# Shaping a nanobody against YycF

The target is the bacterial transcriptional regulatory protein YycF, possibly a single domain of it: MAHILLIEDDPAVRDTFEIILNADGHNVTTAVDGRQGLALLRSTDVDLVLTDIIMPNCDGVEVIRELRKHADAPPVIAISGGARTSAANYLEVAKLLGAQQILSKPIGAMELLRSVADVLAAQPVK

The starting binder is a nanobody (VHH): DVQLVESGGGLVQAGGSLRVSCAASGRTSGLLRVGWFRQAPGKEREFVAAIRWSGGSTYYADSVKGRFTISRDSAKNTVYLQMNSLKPEDTAVYYCAAVFLLNPGSGDGRYITLYWGQGTQVTVSS

Modelled complex:
């Protein structure tokens, strides 16, 4: 069980991902944009941030930038509407973004849960 | 489309310094991150450094931290990698890479893509 911050501006996607993550036993806090997400991070201890990188006001790139200012920041999985590159380049894209992984929509439930489990397993337990 | 052209590679003595450049041309308003990878003969391509295109946040691989500095000149659409205290192990082809946001208007049409330069050779002699 982990506490996940989900930052997603599309309400249908946000609701769907919250349901999937809750069903796997995670506690989910949601935000509609990066500004709200960053505000929640100041008041809430989370184990993982799951953020769309493209949002109207404060996007996921800004969220990642703010998190990297802190040594104890949670890991980040970035979400994109699509990566127009081969799957072999996804690691390089994540490295350039400063994220632990990138997921390309559409994202199935198993893919989402596997990515979350892999990133959490790679982190020290607090 | 975005085009990336590296320059500034060459031969340098161990302990010396070299600056490589990556000039971006074309539609640069969608650039999110620009960075450097390198590939030595017989080895996998590895991440070196990245900079946020619009804000200057930087990330470095552990092997170059403290020796290399990535920076940006937005007026020239150019990213620099200043390489100090060079070692023979830094010998590689250095590739500029960029993460670009495609179709930033609507949620379903928003994609990211990865562009590569052609590379510039850096050779460090003992």
């Amino acid at each position: 069980m982990a506490h996940i911050l989900l930052i997603e501006d599309d309400p249908a996607v946000r609701d769907t991902f919250e349901i999937i993550l809750n069903a796997d036993g995670h506690n989910v806090t949601t935000a509609v944009d990066g500004r709200q997400g960053l505000a929640l991070l100041r008041s809430t201890d989370v184990d993982l941030v799951l953020t769309d990188i493209i949002m109207p006001n404060c996007d996921g790139v800004e969220v990642i930038r703010e998190l990297r200012k802190h040594a104890d920041a949670p890991p980040v999985i970035a979400i994109s509407g699509g990566a127009r590159t081969s799957a072999a380049n996804y690691l390089e894209v994540a490295k350039l973004l400063g994220a632990q992984q990138i997921l390309s929509k559409p994202i199935g439930a198993m893919e989402l849960l596997r990515s979350v489990a892999d990133v959490l397993a790679a982190q020290p337990v607090k | 489309d975005v085009q990336l052209v590296e320059s500034g590679g060459g031969l340098v003595q161990a302990g010396g310094s070299l600056r490589v450049s990556c000039a971006a041309s074309g539609r640069t308003s969608g650039l999110l991150r620009v960075g450097w990878f390198r590939q030595a003969p017989g080895k996998e391509r590895e991440f070196v450094a990245a900079i946020r295109w619009s804000g200057g946040s930087t990330y470095y691989a552990d092997s170059v931290k403290g020796r290399f500095t990535i920076s940006r000149d937005s007026a020239k659409n150019t990213v620099y990698l200043q390489m100090n205290s060079l070692k023979p192990e830094d010998t590689a082809v250095y590739y500029c890479a960029a993460v670009f946001l495609l179709n930033p208007g609507s949620g379903d049409g928003r994609y990211i893509t990865l562009y590569w330069g052609q590379g510039t050779q850096v050779t460090v002699s003992s």

The target site includes a helical surface where hydrophobic Val61, Val93, Leu96 and Leu97 lie among charged Arg65, Arg68, Glu92 and Lys95. Loops add Ile53 to Pro56, Gly81, Gly82, Arg84 and Gly98, while strands supply Ser80 and Ile102. Numbering is sequential along each chain and follows no antibody scheme.

Every structure and every effect on binding described here comes from calculation, not measurement.

## Trial 1

What does the CDR1 charge reversal R33E do to the starting design, in which Arg33 has no assignable contacts because the binder cannot be reliably placed?

Predicted affinity falls, and the starting design remains the current lead. The variant cannot be placed either, so contacts offer no explanation.

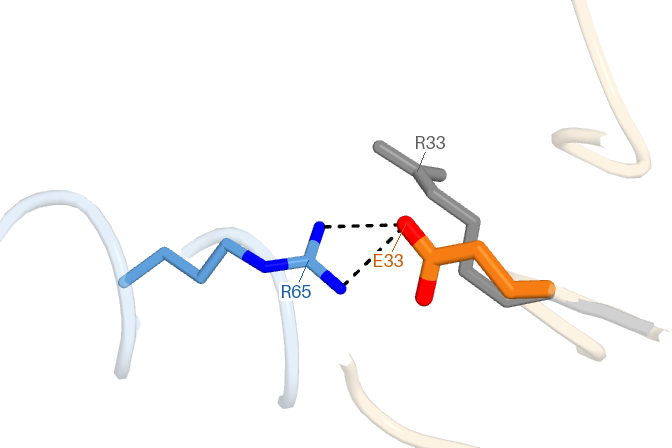
R33E is overlaid near target Arg65, with the old side chain gray, the new one orange and target residues blue. These views use one predicted model apiece and draw its polar contacts as dashes; some don't hold up in repeat predictions, and the text doesn't count them.

## Trial 2

With contacts still undefined, how do R52T in CDR2 and Y111K and T113Y in CDR3 fare together?

The set comes out behind in the prediction and is dropped. No dependable binding arrangement emerges to show which mutation is responsible.

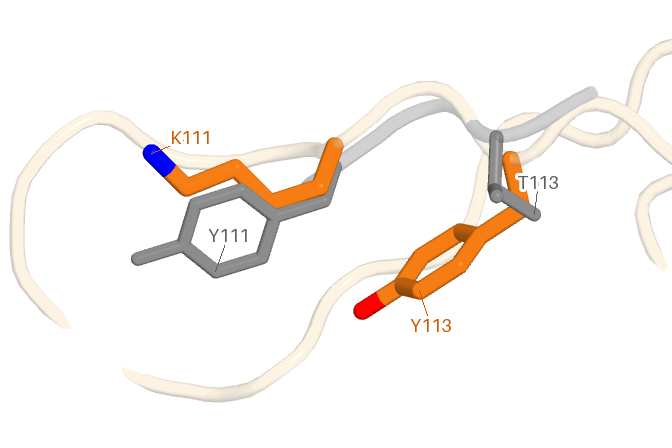
Y111K and T113Y are overlaid, with no target residue near enough to draw.

## Trial 3

Binder Tyr111 in CDR3 has no established partner, so what happens when Y111E makes it acidic?

Predicted affinity rises sharply, and this variant becomes the current lead. The binder now has a defined position, with Glu111 resting against target Gly82 and forming a salt bridge with target Arg84. That pairing of opposite charges, unavailable to tyrosine, probably helps locate CDR3.

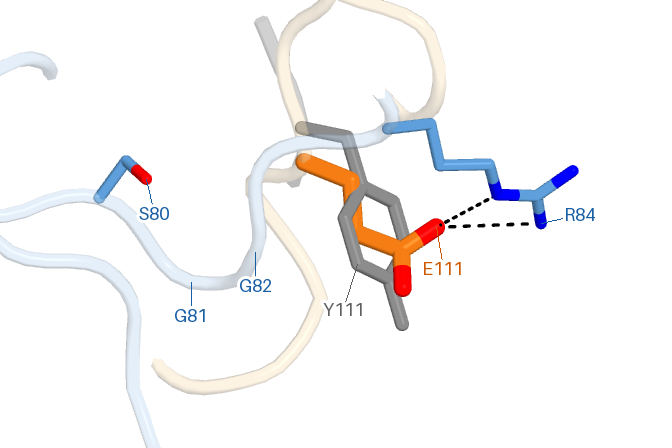
Y111E is shown with target Ser80, Gly81, Gly82 and Arg84.

## Trial 4

Now that binder Arg33 lies against target Leu96 and Leu97, what does R33E do?

It is strongly disfavored by the calculation and is not kept. The binder loses its reliable placement. In this setting, arginine's long side chain may cover the leucines in a way that glutamate does not make up for.

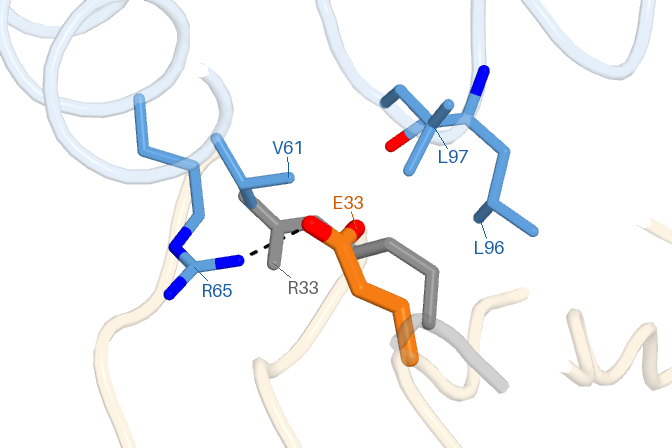
R33E is shown with target Val61, Arg65, Leu96 and Leu97.

## Trial 5

In CDR2, Arg52 forms a salt bridge with target Asp59 and touches Glu62, while Tyr59 leans on target Arg65. CDR3's Leu114 meets target Asn89 and Val93. What follows from R52K, Y59W and L114M?

Predicted affinity is about unchanged, and the current lead stays. Lys52 touches target Val61, Trp59 hydrogen-bonds to the target's Lys95 backbone and covers Leu96 to Gly98, and Met114 meets target Glu92, Val93 and Leu96. The new packing may offset the lost salt bridge.

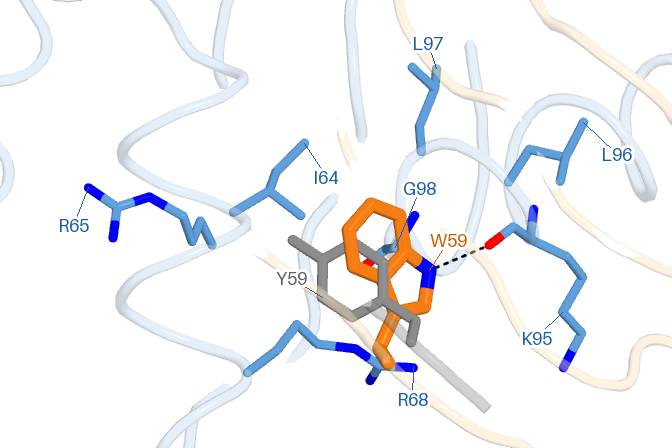
Y59W appears with target Ile64, Arg65, Arg68 and Lys95 to Gly98.

## Trial 6

CDR1's Val34 grazes target Leu96, CDR3's Asp108 sits near the similarly charged target Asp10, and Glu111 engages target Gly82 and Arg84. How does the binder respond to V34I, D108S and E111K?

The combination is expected to reduce affinity greatly and is discarded. No trustworthy complex results. Lysine facing target Arg84 would turn attraction into repulsion, which makes E111K the likeliest cause, though it is not isolated here.

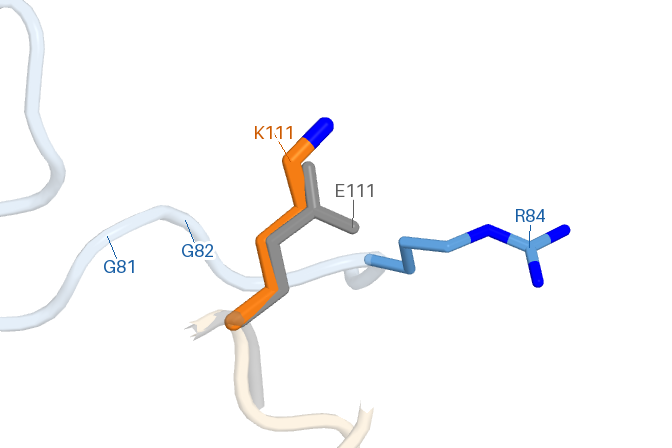
E111K appears with target Gly81, Gly82 and Arg84.

## Trial 7

Binder Arg33 covers target Leu96 and Leu97, Arg52 engages target Asp59 and Glu62, and Leu114 touches target Asn89 and Val93. What is the joint effect of R33E, R52A and L114M?

The variant comes out ahead in the prediction, and all three mutations join Y111E in the current lead. Glu33 retains the leucine contacts and forms salt bridges with target Arg65 and Arg68. Ala52 sits against target Arg65, and Met114 against target Glu92, Val93 and Leu96. The binder's Leu32 backbone also gains a hydrogen bond to Arg65, and its Phe47 replaces its Ala50 against Leu96.

R33E alone is strongly disfavored in the same background, so its value depends on its companions. Shrinking binder Arg52 plausibly clears bulk and positive charge, letting the target's arginines reach Glu33, although Met114 may also contribute.

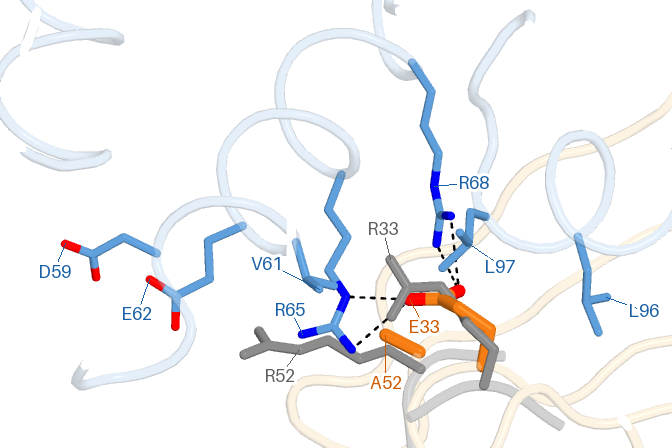
R33E and R52A are drawn with target Asp59, Val61, Glu62, Arg65, Arg68, Leu96 and Leu97.

## Trial 8

What does N103S do in CDR3, where Asn103 has no persistent contact with the target?

The prediction hardly moves, so the current lead keeps Asn103. Serine finds no lasting partner either, consistent with a position outside the interface.

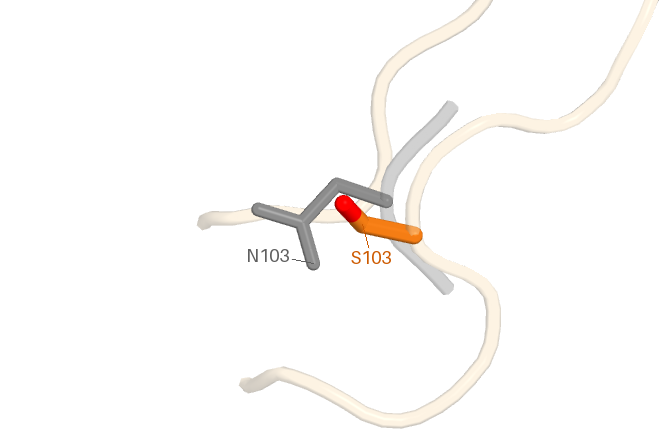
N103S is shown, with no target residue within drawing distance.

## Trial 9

Binder Tyr59 rests on target Arg68 and Gly98, CDR3's Ala98 brushes target Leu96, and Glu111 engages target Gly82 and Arg84. Where do Y59I, A98Y and E111M take the design?

Predicted affinity falls steeply, and the set is dropped. Ile59 keeps only Arg68, Tyr98 finds no stable partner, and Met111 touches Gly82 and Arg84 without a salt bridge. Binder Leu32 and Ala50 gain packing, but Val99 loses target Leu97, Leu102 loses target Arg84, and Arg110 loses its salt bridge to target Asp9. Lost charge pairing is a plausible cause, though the mutations cannot be separated.

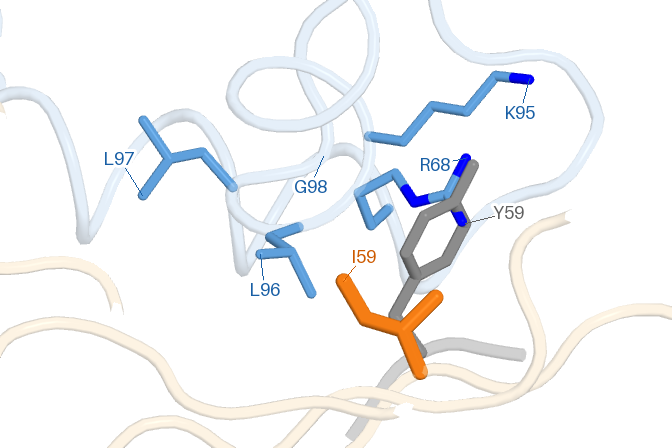
Y59I is drawn with target Arg68 and Lys95 to Gly98.

## Trial 10

CDR3's Ile112 touches target Ala83 and forms backbone-to-backbone hydrogen bonds with target Gly82 and Arg84. What happens with I112Q?

The calculation strongly disfavors it, and Ile112 stays. The binder can no longer be placed with confidence. Glutamine has the same backbone groups, so the likely problem is a polar side chain near the target's hydrophobic Ile53, Val93, Leu97 and Ile102.

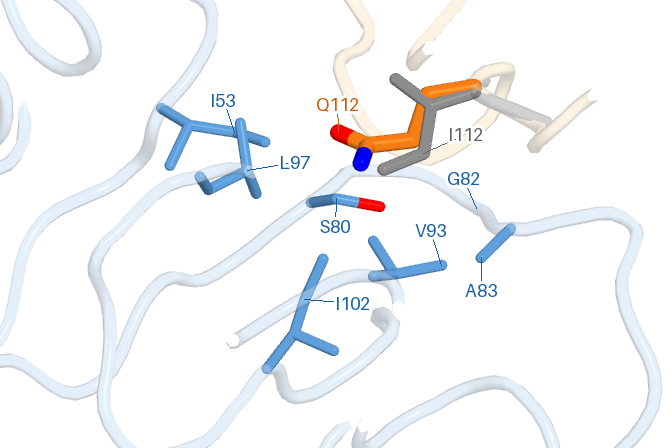
I112Q is overlaid among target Ile53, Ser80, Gly82, Ala83, Val93, Leu97 and Ile102.

## Trial 11

CDR2's Trp53 grazes target Arg65, and Met114 covers target Glu92, Val93 and Leu96. CDR3's Arg110 forms salt bridges with target Asp9 and Asp52, lies against Ile54, and hydrogen-bonds to the target backbone at Ile54, Gly81 and Gly82. How do W53Q, R110Q and M114K fare?

They come out far behind in the prediction and are discarded. The complex has no reliable arrangement. Removing Arg110's charge and placing lysine on a largely hydrophobic patch could each contribute.

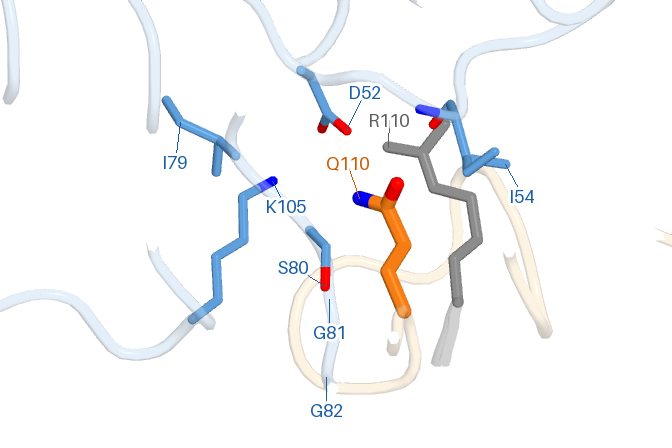
R110Q is overlaid near target Asp52, Ile54, Ile79 to Gly82 and Lys105.

## Trial 12

Within CDR3, Phe100 has no lasting target contact, Ile112 engages target Gly82 to Arg84, and Thr113 hydrogen-bonds to the target's Arg84 backbone. What comes of F100A, I112L and T113V?

Together they are expected to enhance affinity, and all enter the current lead. Leu112 lightly touches target Ile53, Ser80, Val93, Leu97 and Ile102, while Ala100 and Val113 have no steady partners. Binder Ser57 gains a hydrogen bond to target Arg68. Leucine may suit its mostly nonpolar surroundings, but CDR3 also gives up hydrogen bonds, so the contacts do not fully explain the gain.

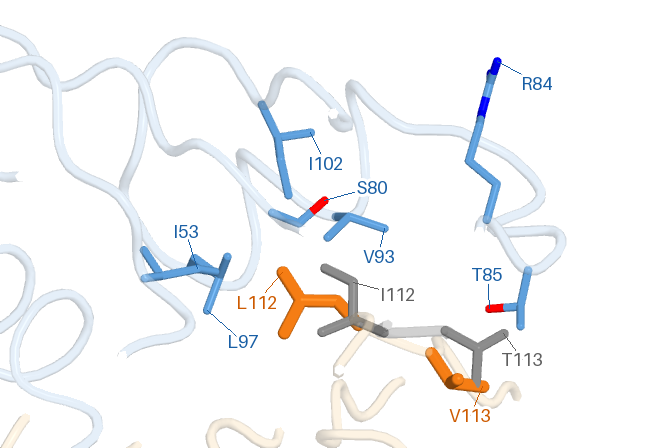
I112L and T113V appear with target Ile53, Ser80, Arg84, Thr85, Val93, Leu97 and Ile102.

## Trial 13

The backbone of CDR1's Leu32 hydrogen-bonds to target Arg65. In CDR2, Ser57 touches that arginine and hydrogen-bonds to target Arg68, which binder Thr58 just reaches. What do L32Y, S57Q and T58Q change?

Predicted affinity falls, leaving the current lead in place. Tyr32 keeps the backbone bond, adds a hydrogen bond to the target's Val61 backbone, and contacts target Val61, Arg65 and Leu97. However, Gln57 shifts to target Lys69, Gln58 has no steady partner, and binder Tyr59 and Glu111 lose target Gly98 and Gly82, respectively. Losing the bonds to Arg68 may outweigh the tyrosine's added contacts.

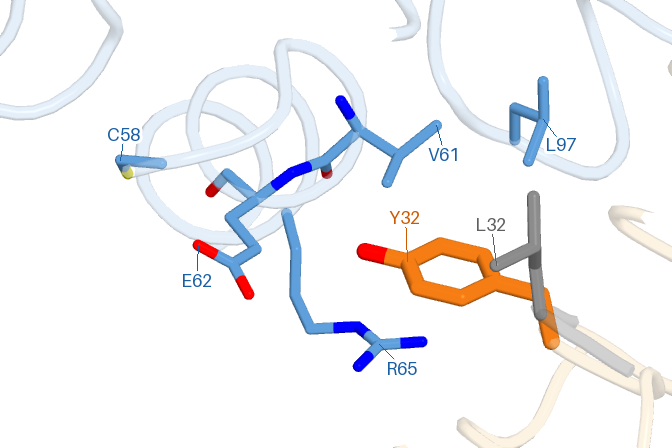
L32Y is shown with target Cys58, Val61, Glu62, Arg65 and Leu97.

## Trial 14

Binder Leu32 bonds through its backbone to target Arg65, Tyr59 meets target Arg68 and Gly98, and Met114 spans target Glu92, Val93 and Leu96. What is the effect of L32W, Y59D and M114V?

This set is heavily disfavored by the calculation and is not kept. Without a dependable model of the complex, any reason is tentative, but the shorter side chains at 59 and 114 may give up useful packing.

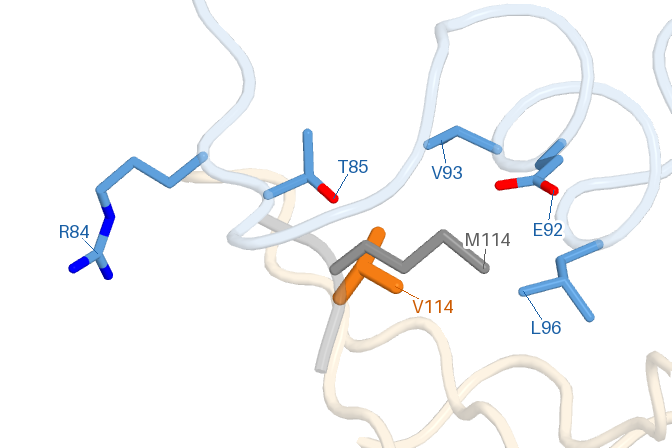
M114V is drawn with target Arg84, Thr85, Glu92, Val93 and Leu96.

## Trial 15

Binder Glu33 pairs with target Arg65 and Arg68 while lying against Leu96 and Leu97. What does E33P do?

It is expected to reduce affinity substantially, so Glu33 stays. Proline keeps the leucine contacts and binder Val99 gains target Val93, but the salt bridges vanish, along with the hydrogen bonds from binder Leu32 and Ser57 to the same arginines. Packing apparently cannot replace this polar network, and proline may also distort the loop.

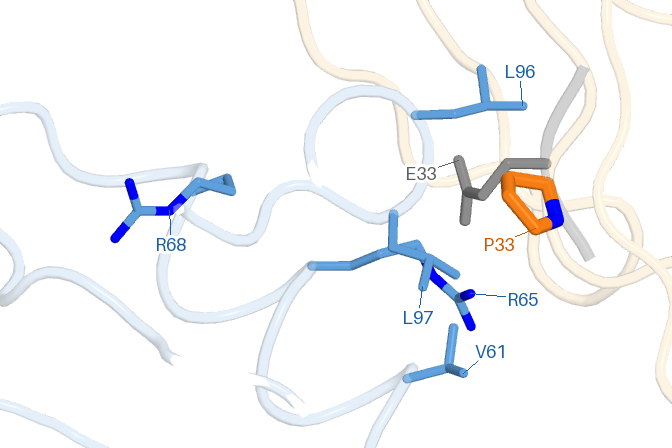
E33P appears with target Val61, Arg65, Arg68, Leu96 and Leu97.

## Trial 16

With Glu33 holding those same partners, Tyr59 on target Arg68 and Gly98, and Ala98 skimming target Leu96, how does the binder take E33W, Y59Q and A98W?

Predicted affinity drops sharply, and the mutations are set aside. No convincing placement remains. Trp33 cannot form the salt bridges, and the tryptophans may crowd the surface around target Leu96.

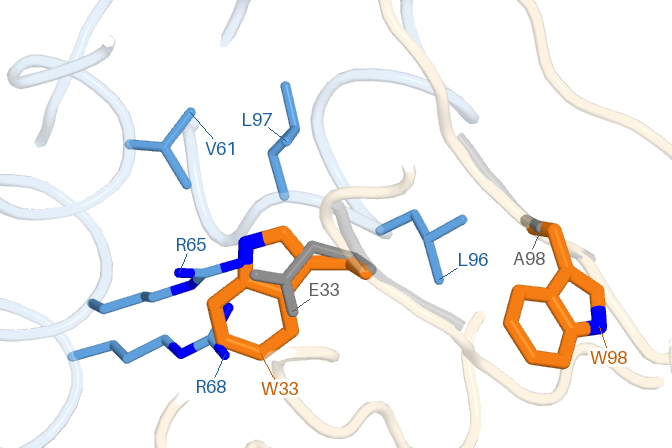
E33W and A98W are overlaid near target Val61, Arg65, Arg68, Leu96 and Leu97.

## Trial 17

Ala97, at the base of CDR3, only just reaches target Leu96. What does enlarging it through A97I do?

The variant comes out behind in the prediction, and alanine stays. Ile97 still only grazes Leu96. Binder Val99 trades target Leu97 for Val93, while binder Ser57 and Met114 lose their packing against target Arg65 and Leu96, respectively. The added bulk seems to disturb neighbors without improving its own fit.

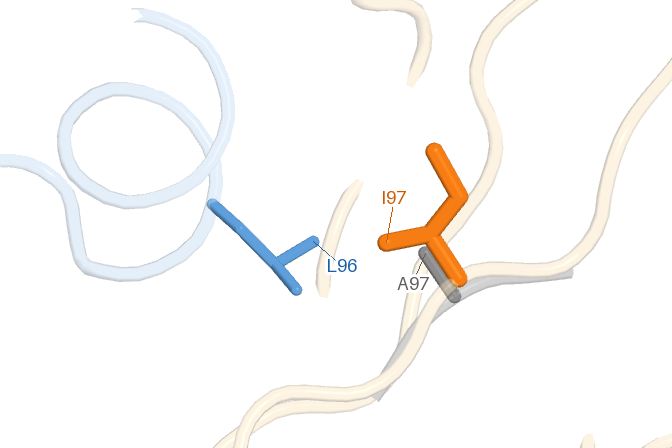
A97I is shown beside target Leu96.

## Trial 18

Binder Ala52 and Ser57 touch target Arg65, Ser57 also hydrogen-bonds to target Arg68, and Arg110 now simply rests on target Ile54. What results from A52R, S57L and R110Y?

The calculation strongly disfavors the combination, and the current lead stands. Arg52 regains its salt bridge with target Asp59 and touches Val61 and Glu62, while Tyr110 keeps target Ile54. Leu57 retains Arg65 but loses the bonds to Arg68. Elsewhere in the binder, Glu33 loses its salt bridge to Arg68, Leu32 loses its bond to Arg65, and Val99 moves from target Leu97 to Val93. Disruption around the target's arginines is a likely cause, though no single mutation can be blamed.

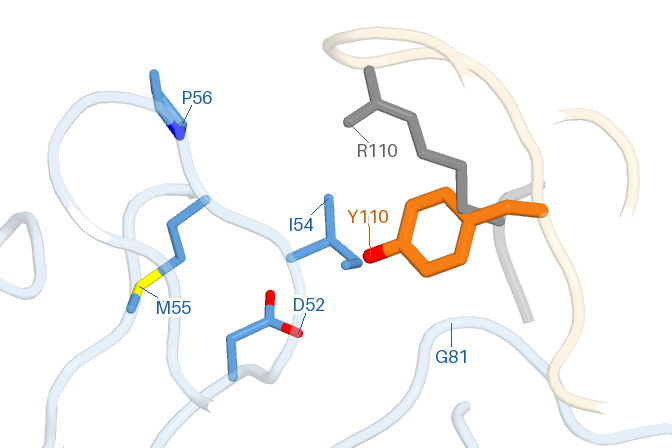
R110Y is drawn with target Asp52, Ile54, Met55, Pro56 and Gly81.

## What the predictions favor

The best design overall comes from trial 12 and carries R33E, R52A, F100A, Y111E, I112L, T113V and L114M. It is far ahead of the start in the prediction, and its interface is modelled with moderate confidence.

Its sequence is: DVQLVESGGGLVQAGGSLRVSCAASGRTSGLLEVGWFRQAPGKEREFVAAIAWSGGSTYYADSVKGRFTISRDSAKNTVYLQMNSLKPEDTAVYYCAAVALLNPGSGDGRELVMYWGQGTQVTVSS

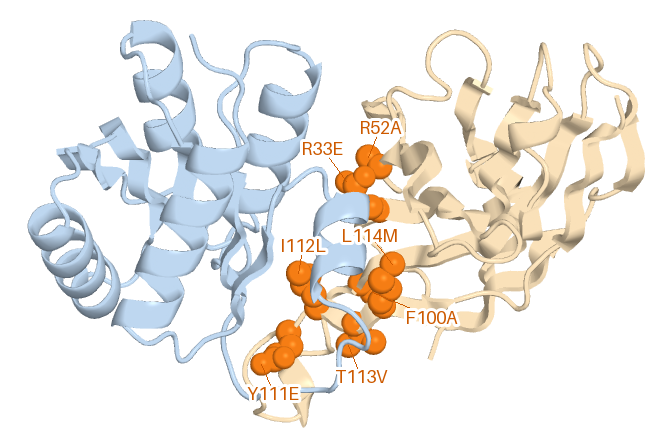
The whole complex shows the target in pale blue and the binder in pale orange, with side chains that differ from the start as orange spheres.

The predictions favor acidic side chains facing the target's arginines. Binder Glu33 pairs with target Arg65 and Arg68, supported by hydrogen bonds from Ser57 and the Leu32 backbone, but it is favored only in designs that also carry the small Ala52 and Met114. Binder Glu111 first establishes a defined complex with a salt bridge to target Arg84, although the final model retains only its contact with Gly82.

The target's patch around Val93, Leu96 and Leu97 is predicted to suit nonpolar partners: binder Val99, Met114 and, more lightly, Leu112. Framework Phe37, Phe47 and Trp116 add packing between target Glu92 and Leu96, and framework Arg45 forms a salt bridge with Glu92. Binder Tyr59 covers target Arg68 and Gly98, while Leu101 and Arg110 rest on target Ile54.

Single mutations argue against proline at binder position 33, glutamine at 112 and isoleucine at 97. Combined mutations suggest, less firmly, avoiding lysine at 111 or 114, large aromatics at 98 and bulkier replacements for Ser57. Across these predictions, extra packing does not make up for breaking the polar network around target Arg65 and Arg68.